Shaping an antibody against a bacterial CDGSH domain

Our starting design is an antibody Fv, a pair of heavy and light variable domains, and it has no reliably modelled position on its target, a bacterial iron-binding zinc finger CDGSH type domain-containing protein. However believable they look, all the structures and binding effects here are computed, not measured.

The target: MENRIKISDNGPLEVSGEFQLVDSEGNEYTKKAKVYLCRCGLSNKKPFCDGSHKRGGFESSPRASG

The starting design: VH: QVQLVQSGAEVKKPGASVKVSCKAFGYTFTKHEIHWVRQAPGQGLEWVGWIYPYNGRTNYAQKFQGRVTMTRDTSISTAYMELSRLRSDDTAVYYCARYNGDTNALDIWGQGTMVTVSS VL: DIQMTQSPSSVSASVGDRVTIACRASESIYDFVNWYQQRPGKAPQLLIYAADDLQSGVPSRFSGSGSGTDFTLTINSLQPEDFATYYCQQYLSGPFTFGGGTKLEIK

Predicted starting complex, target first:
């Protein structure tokens, strides 16, 4: 089982594998084995993606080598 | 009790317009989009569009752009869908449904309004 | 527009059977899929949201799975009331399209 974070072009972080998701006080979120985390800052369900990146026209297509 | 209650069946001739109402009960009307979905006899569900009652913003499927108008009256917690220049292939049951932002789904549906367009 | 393709269009099954219904999106929609049940002559009802989350009051014999483009609805141990038409819907971006439906009939 691979632990992986994929940066979706113009969209969320796709996070899969064995990990804990915790708030700033250390409390654990209930989560699935694969989750989609907000990168656009517009989600009404932070930290989780709710599709707001599409409606808000979020543009970000980062590349690891430039 | 949360529910959506729609206006009664309509029979129209080609070229006419129809306006269907959808009255909300048991929740804060302005906090939830109202989506409209139609179903021709024996066919599947087709998304028409939504209105956000708080500010009246709308979003329509391209197929209906120019023929559909969605409005609301917040004083009576009622949404409306008007479809103009009716054709026989607009014959369908028209549903209103509440969008729940917590589930991102249509969790409450009206009973449907049959609109029949015939010569 | 994001297209949702359901298969099969119909299936015949017996009470007690297990049935799986597939839905494929034309592009990745992550887990942004809902499933609805429509009994004959009735309005649709929400079954599953977010690909695999059960709506309150829905029996545990219903389950959803998938992510990306390929999604399934599974009904374990069919009951008489489960003979209906099932629709998937994407909610990633408008228009919020439905699949074509799968009619589940008594064998």

Antibody residues carry H: for the heavy chain or L: for the light, and residues without a prefix are the target's. Numbering runs sequentially along each chain. Each variant is built on, and compared with, the best design so far, which we call the reference.

1. Does predicted binding rise after H:Lys31→Thr + H:Asn104→Ser + L:Phe32→Leu + L:Ser93→Asp? Yes, it rises, and the antibody now takes up a definite position. L:Leu32 in CDR-L1 rests against Cys49 and Asp50, while L:Asp93 in CDR-L3 meets Lys54, a suitable neighbour for an acid. H:Ser104 in CDR-H3 only grazes Lys45 and Asp50, and H:Thr31 in CDR-H1 makes no lasting contact. We cannot divide the credit among the four mutations, and all enter the new reference.

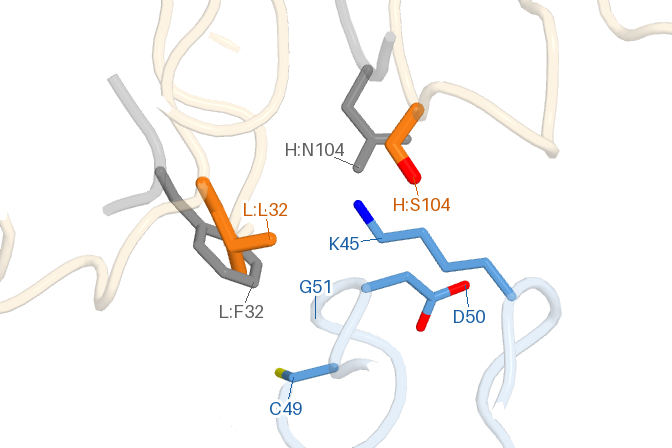
L:Phe32→Leu and H:Asn104→Ser near Lys45, Cys49, Asp50 and Gly51, with old side chains gray, new ones orange and target residues blue. In every panel, a dashed line is a polar contact in that particular model; some don't hold up in repeat predictions, and the text doesn't count them.

2. In which direction does H:Gly101→Leu + L:Gly94→Leu push modelled binding? Upward. In CDR-H3, H:Gly101 merely brushes Asn44 and Lys45, whereas leucine packs against Asn44. In CDR-L3, leucine reaches Arg55 from a position that had no stable contact, although L:Phe96 loses its packing there. The added side chains probably help by covering surface that glycine cannot reach. Both are kept.

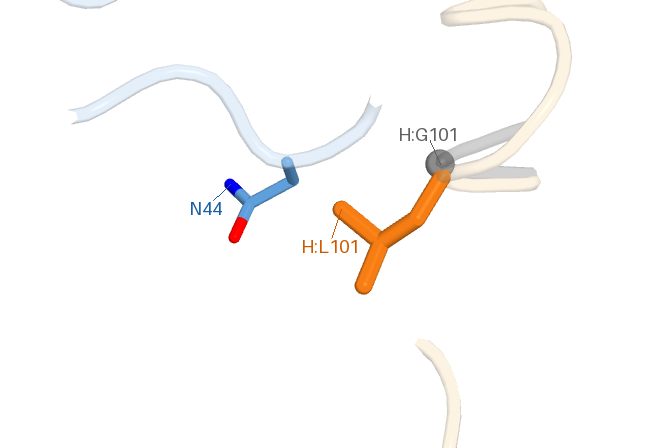
H:Gly101→Leu beside the target's Asn44.

3. What is H:His32→Asp + L:Leu32→Asn likely to do to binding? It is predicted to enhance it. L:Asn32 trades leucine's packing against Cys49 and Asp50 for a hydrogen bond to the backbone of Gly51. The heavy-chain position, in CDR-H1, has no steady contact before or after. An amide pairing with exposed backbone is therefore the likelier explanation, though it is not tested alone. Both mutations join the reference.

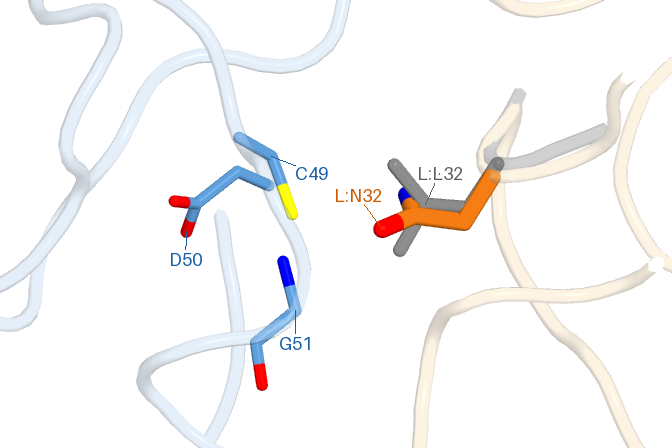
L:Leu32→Asn with Cys49, Asp50 and Gly51.

4. Does H:Ser104→Met + L:Tyr30→Phe improve binding to the target? No, predicted binding becomes much worse, and the antibody can no longer be placed with confidence. In the reference, L:Tyr30 of CDR-L1 nestles among Ser8, Pro12, Tyr36 and His53, and H:Ser104 lightly touches Lys45 and Asp50. Phenylalanine keeps the ring but drops the hydroxyl, while methionine adds bulk. Either could be responsible, and neither is kept.

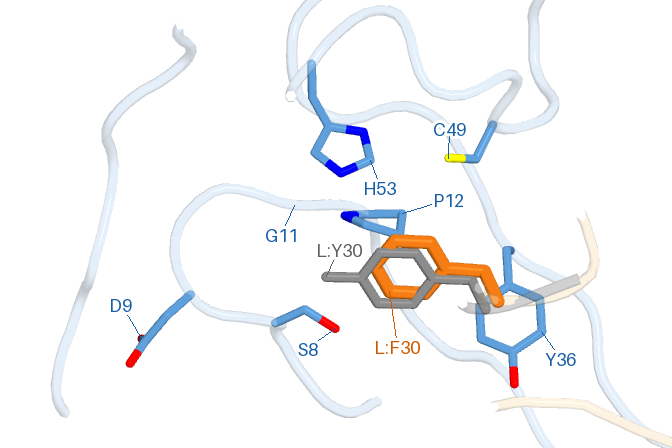
L:Tyr30→Phe among target residues including Ser8, Pro12, Tyr36 and His53.

5. Does computed binding rise after L:Asp93→Gly + L:Phe96→Trp? No, it falls. Glycine retains little of the aspartate's contact with Lys54, and tryptophan, despite its size, only skims Arg55 as phenylalanine does. Nearby, L:Leu92 loses its backbone hydrogen bond to Arg55. A more flexible or more crowded CDR-L3 could account for that loss. The reference stands.

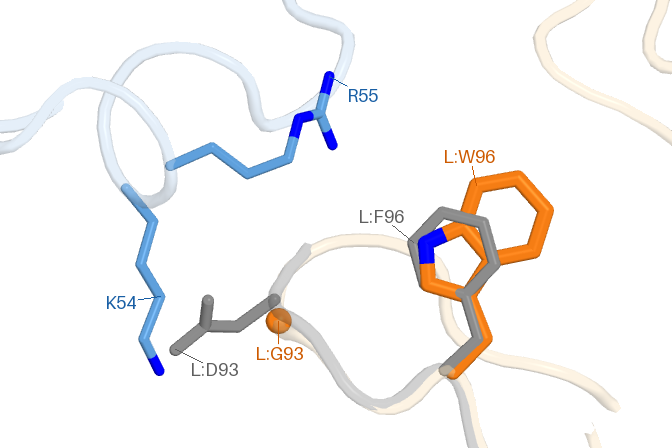
L:Asp93→Gly and L:Phe96→Trp beside Lys54 and Arg55.

6. Which way does H:Thr103→Asn + L:Asp31→Phe move predicted binding? Steeply downward, leaving no dependable pose. In the reference, H:Thr103 in CDR-H3 makes a backbone hydrogen bond to Lys45, and L:Asp31 in CDR-L1 lies against Tyr36. Pairing a ring with Tyr36 sounds attractive, but phenylalanine may not fit, or asparagine may reshape the heavy-chain loop. We discard both.

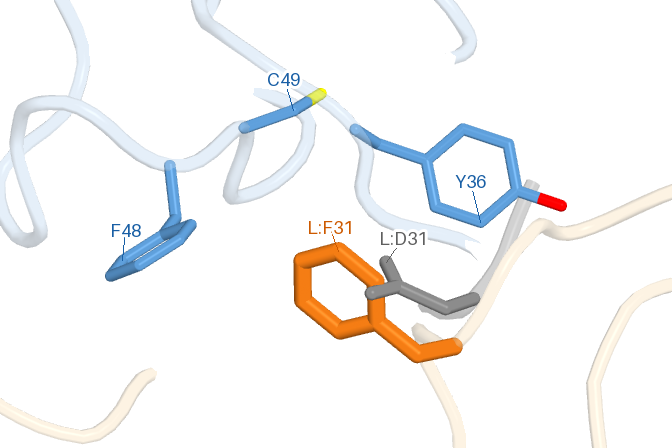
L:Asp31→Phe with Tyr36, Phe48 and Cys49.

7. What should we expect H:Asp102→Tyr + H:Ser104→Glu + L:Tyr30→Lys + L:Asp93→Gln to do to binding? Diminish it greatly, according to the prediction, which finds no convincing arrangement of the complex. Two small CDR-H3 residues at the fringe of Lys45 grow larger, the acid beside Lys54 becomes neutral, and a flexible cation replaces the ring against Pro12 and Tyr36. Losing that ring is a plausible cause, but four simultaneous mutations leave the matter open. None is retained.

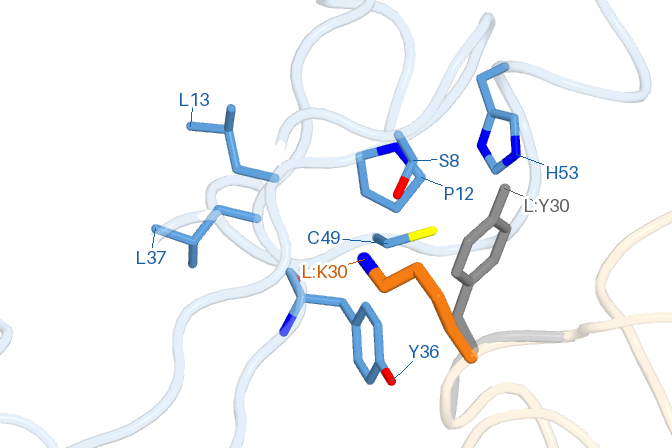
L:Tyr30→Lys overlaid on the reference's pose, near Ser8, Pro12, Tyr36 and His53.

8. Does H:Thr103→Pro + L:Tyr30→Asn improve binding? No, modelled binding is far poorer, and the antibody's placement becomes uncertain. Proline restricts the backbone and lacks an amide hydrogen, so it could disturb the backbone bond between H:Thr103 and Lys45. Asparagine is polar but probably too small to span the patch that L:Tyr30 covers. The reference is unchanged.

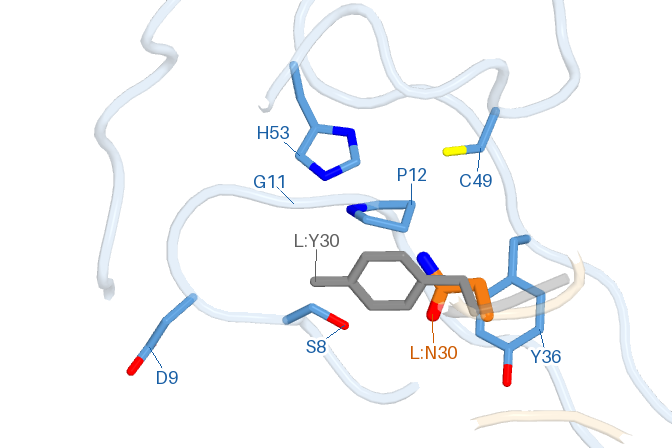
L:Tyr30→Asn superimposed on the reference's pose, with Ser8, Pro12, Tyr36 and His53.

9. Does predicted binding go up with H:Asp102→Ser + L:Ile29→Leu? Yes, it goes up, though the mutated residues' own contacts do not explain why. H:Ser102 grazes Asn44 and Lys45 just as aspartate does, and neither CDR-L1 residue holds a contact with the target. Elsewhere, however, H:Ser104 now packs against Lys45 and L:Phe96 regains its packing against Arg55, suggesting that the loops settle differently. This variant becomes the reference.

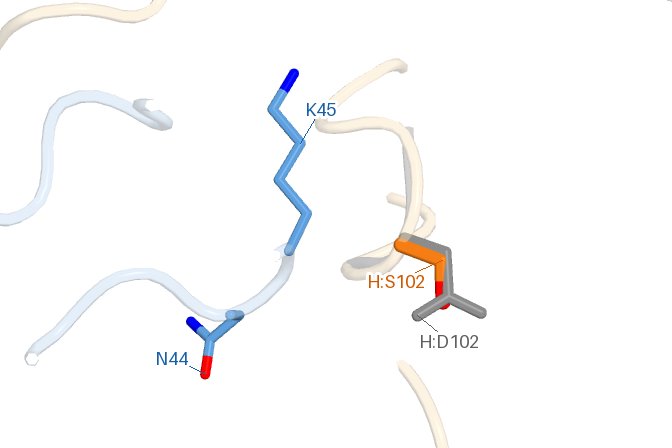
H:Asp102→Ser next to Asn44 and Lys45.

10. In which direction does L:Asn32→Leu + L:Asp93→Ser push computed binding? Downward. Leucine returns to Cys49 and Asp50 at the cost of the hydrogen bond to Gly51. Serine still lies against Lys54 but offers no negative charge, and H:Thr103 loses its backbone bond to Lys45. Together with variant 3, this suggests that asparagine suits the site better than leucine, although neither comparison isolates it. We keep the reference.

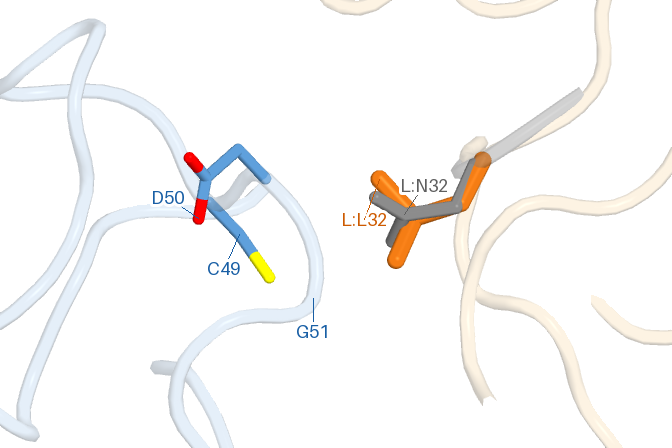
L:Asn32→Leu beside Cys49, Asp50 and Gly51.

11. What is H:Thr103→Ser + L:Tyr30→Arg + L:Asp31→Thr + L:Asp93→Gly likely to do to binding? It is predicted to weaken it severely, with no trustworthy pose remaining. The mutations alter both CDR-L1 residues that lean on Tyr36, remove the side chain beside Lys54, and trim the residue whose backbone bond engages Lys45. Arginine may be a poor substitute for tyrosine's ring, but too much changes to assign blame. The variant is set aside.

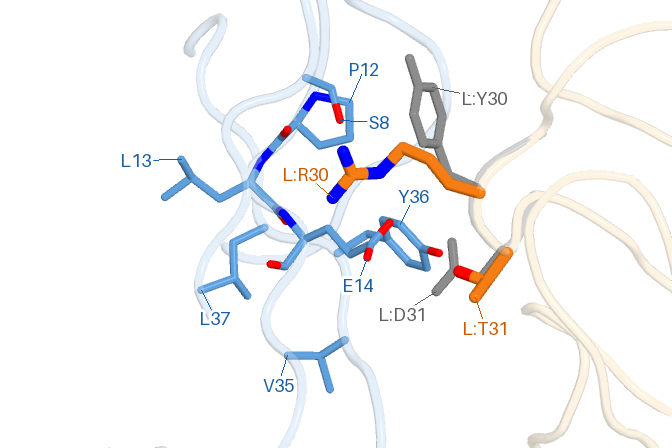
L:Tyr30→Arg and L:Asp31→Thr placed on the reference's pose, near Ser8, Pro12, Glu14 and Tyr36.

12. Does H:Ser104→Asp + L:Tyr30→Phe improve binding to the target? No, expected binding is much worse, and no clear binding position emerges. H:Ser104 sits against Lys45, so an acid might seem welcome, but Asp50 is also close and could repel it. Meanwhile L:Tyr30 again loses its hydroxyl. As in variant 4, these two positions change together, so their effects cannot be separated. Neither mutation goes forward.

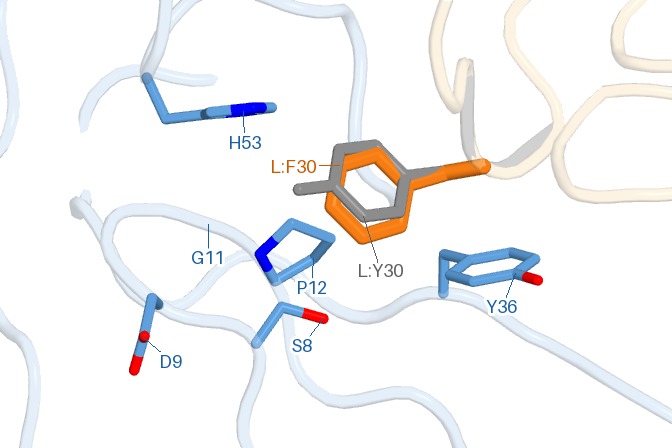
L:Tyr30→Phe overlaid on the reference's pose, among Ser8, Pro12, Tyr36 and His53.

13. Does modelled binding rise after H:Ser102→Gly + L:Tyr30→Phe + L:Asp52→Asn + L:Leu92→Thr? No, it falls sharply, and the pose is unresolved. L:Asp52 in CDR-L2 forms a salt bridge with the target's Lys32, which neutral asparagine cannot reproduce. L:Leu92 packs against Lys54 and makes a backbone bond to Arg55, while H:Ser102 has only glancing contacts. Every variant carrying L:Phe30 has fared badly, hinting that the hydroxyl matters, but each has other suspects. The reference holds.

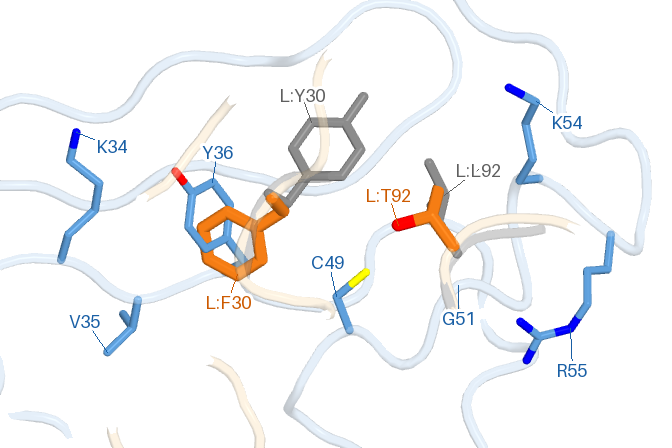
L:Tyr30→Phe and L:Leu92→Thr superimposed on the reference's pose, with Tyr36, Gly51, Lys54 and Arg55.

14. Which way does H:Ser104→Gly + L:Leu92→Ile send predicted binding? Far downward, modest as the mutations look. Glycine keeps only a faint touch on Lys45. Isoleucine preserves the backbone bond to Arg55 but packs against Gly51 and His53 instead of Lys54, and L:Asn32 gains contact with Asp50. The reduced packing against both lysines may outweigh these new contacts. Both mutations are dropped.

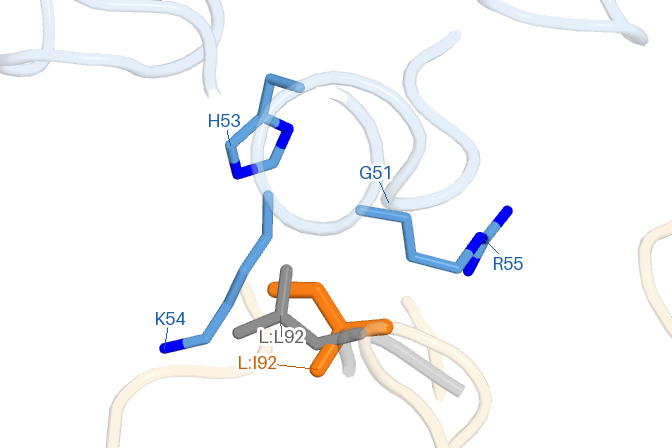
L:Leu92→Ile with Gly51, His53, Lys54 and Arg55.

15. What will L:Asn32→Met + L:Leu92→Asp + L:Asp93→Ser + L:Leu94→Ile probably do to binding? The prediction is a large loss, without a reliable pose. Methionine lacks the amide that bonds to Gly51, and three consecutive CDR-L3 residues facing Lys54 and Arg55 change at once. Moving the acid to position 92 may sacrifice useful nonpolar packing, though that remains an inference. The reference stays.

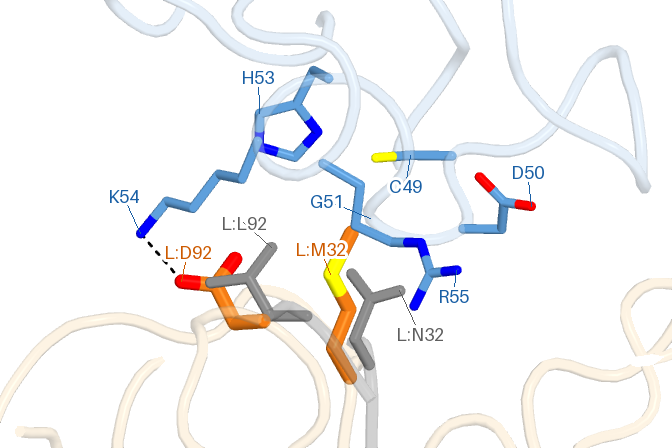
L:Asn32→Met and L:Leu92→Asp near Asp50, Gly51, Lys54 and Arg55.

The best design overall is variant 9, which also inherits from variants 1, 2 and 3. It has a confidently modelled interface and is predicted to bind far better than the start.

Its sequence: VH: QVQLVQSGAEVKKPGASVKVSCKAFGYTFTTDEIHWVRQAPGQGLEWVGWIYPYNGRTNYAQKFQGRVTMTRDTSISTAYMELSRLRSDDTAVYYCARYNLSTSALDIWGQGTMVTVSS VL: DIQMTQSPSSVSASVGDRVTIACRASESLYDNVNWYQQRPGKAPQLLIYAADDLQSGVPSRFSGSGSGTDFTLTINSLQPEDFATYYCQQYLDLPFTFGGGTKLEIK

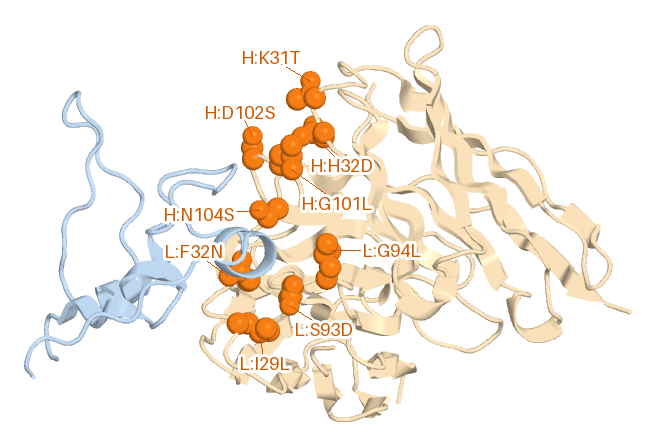
The whole final complex, with the target pale blue, the antibody pale orange and side chains that differ from the start as orange spheres.

So what does this target want from a binder? The predictions favor an interface carried mainly by the light chain. They favor tyrosine at L:30 against Ser8, Pro12, Tyr36 and His53, with L:Asp31 and the framework residue L:Ser67 also meeting Tyr36, and an amide at L:32 for the backbone of Gly51. Acids complement the target's lysines: L:Asp52 and L:Asp53 form salt bridges with Lys32, and L:Glu27 forms one with Lys54, which L:Asp93 also touches.

In CDR-L3, the favored design lays L:Leu92 against Lys54 and both L:Leu94 and L:Phe96 against Arg55, a reminder that long charged side chains offer packing surface too. L:Tyr91 hydrogen-bonds to Lys45, rests on Asp50 and, like L:Leu92, makes a backbone bond to Arg55. CDR-H3 adds leucine at H:101 for Asn44, and the small polar H:Thr103 and H:Ser104 for Lys45.

The predictions argue against replacing L:Tyr30 or L:Leu92, even with close relatives, against removing the acid at L:93, and against enlarging or deleting the side chain of H:Ser104. Because every variant combines mutations, each of these preferences is inferred from a pattern of results.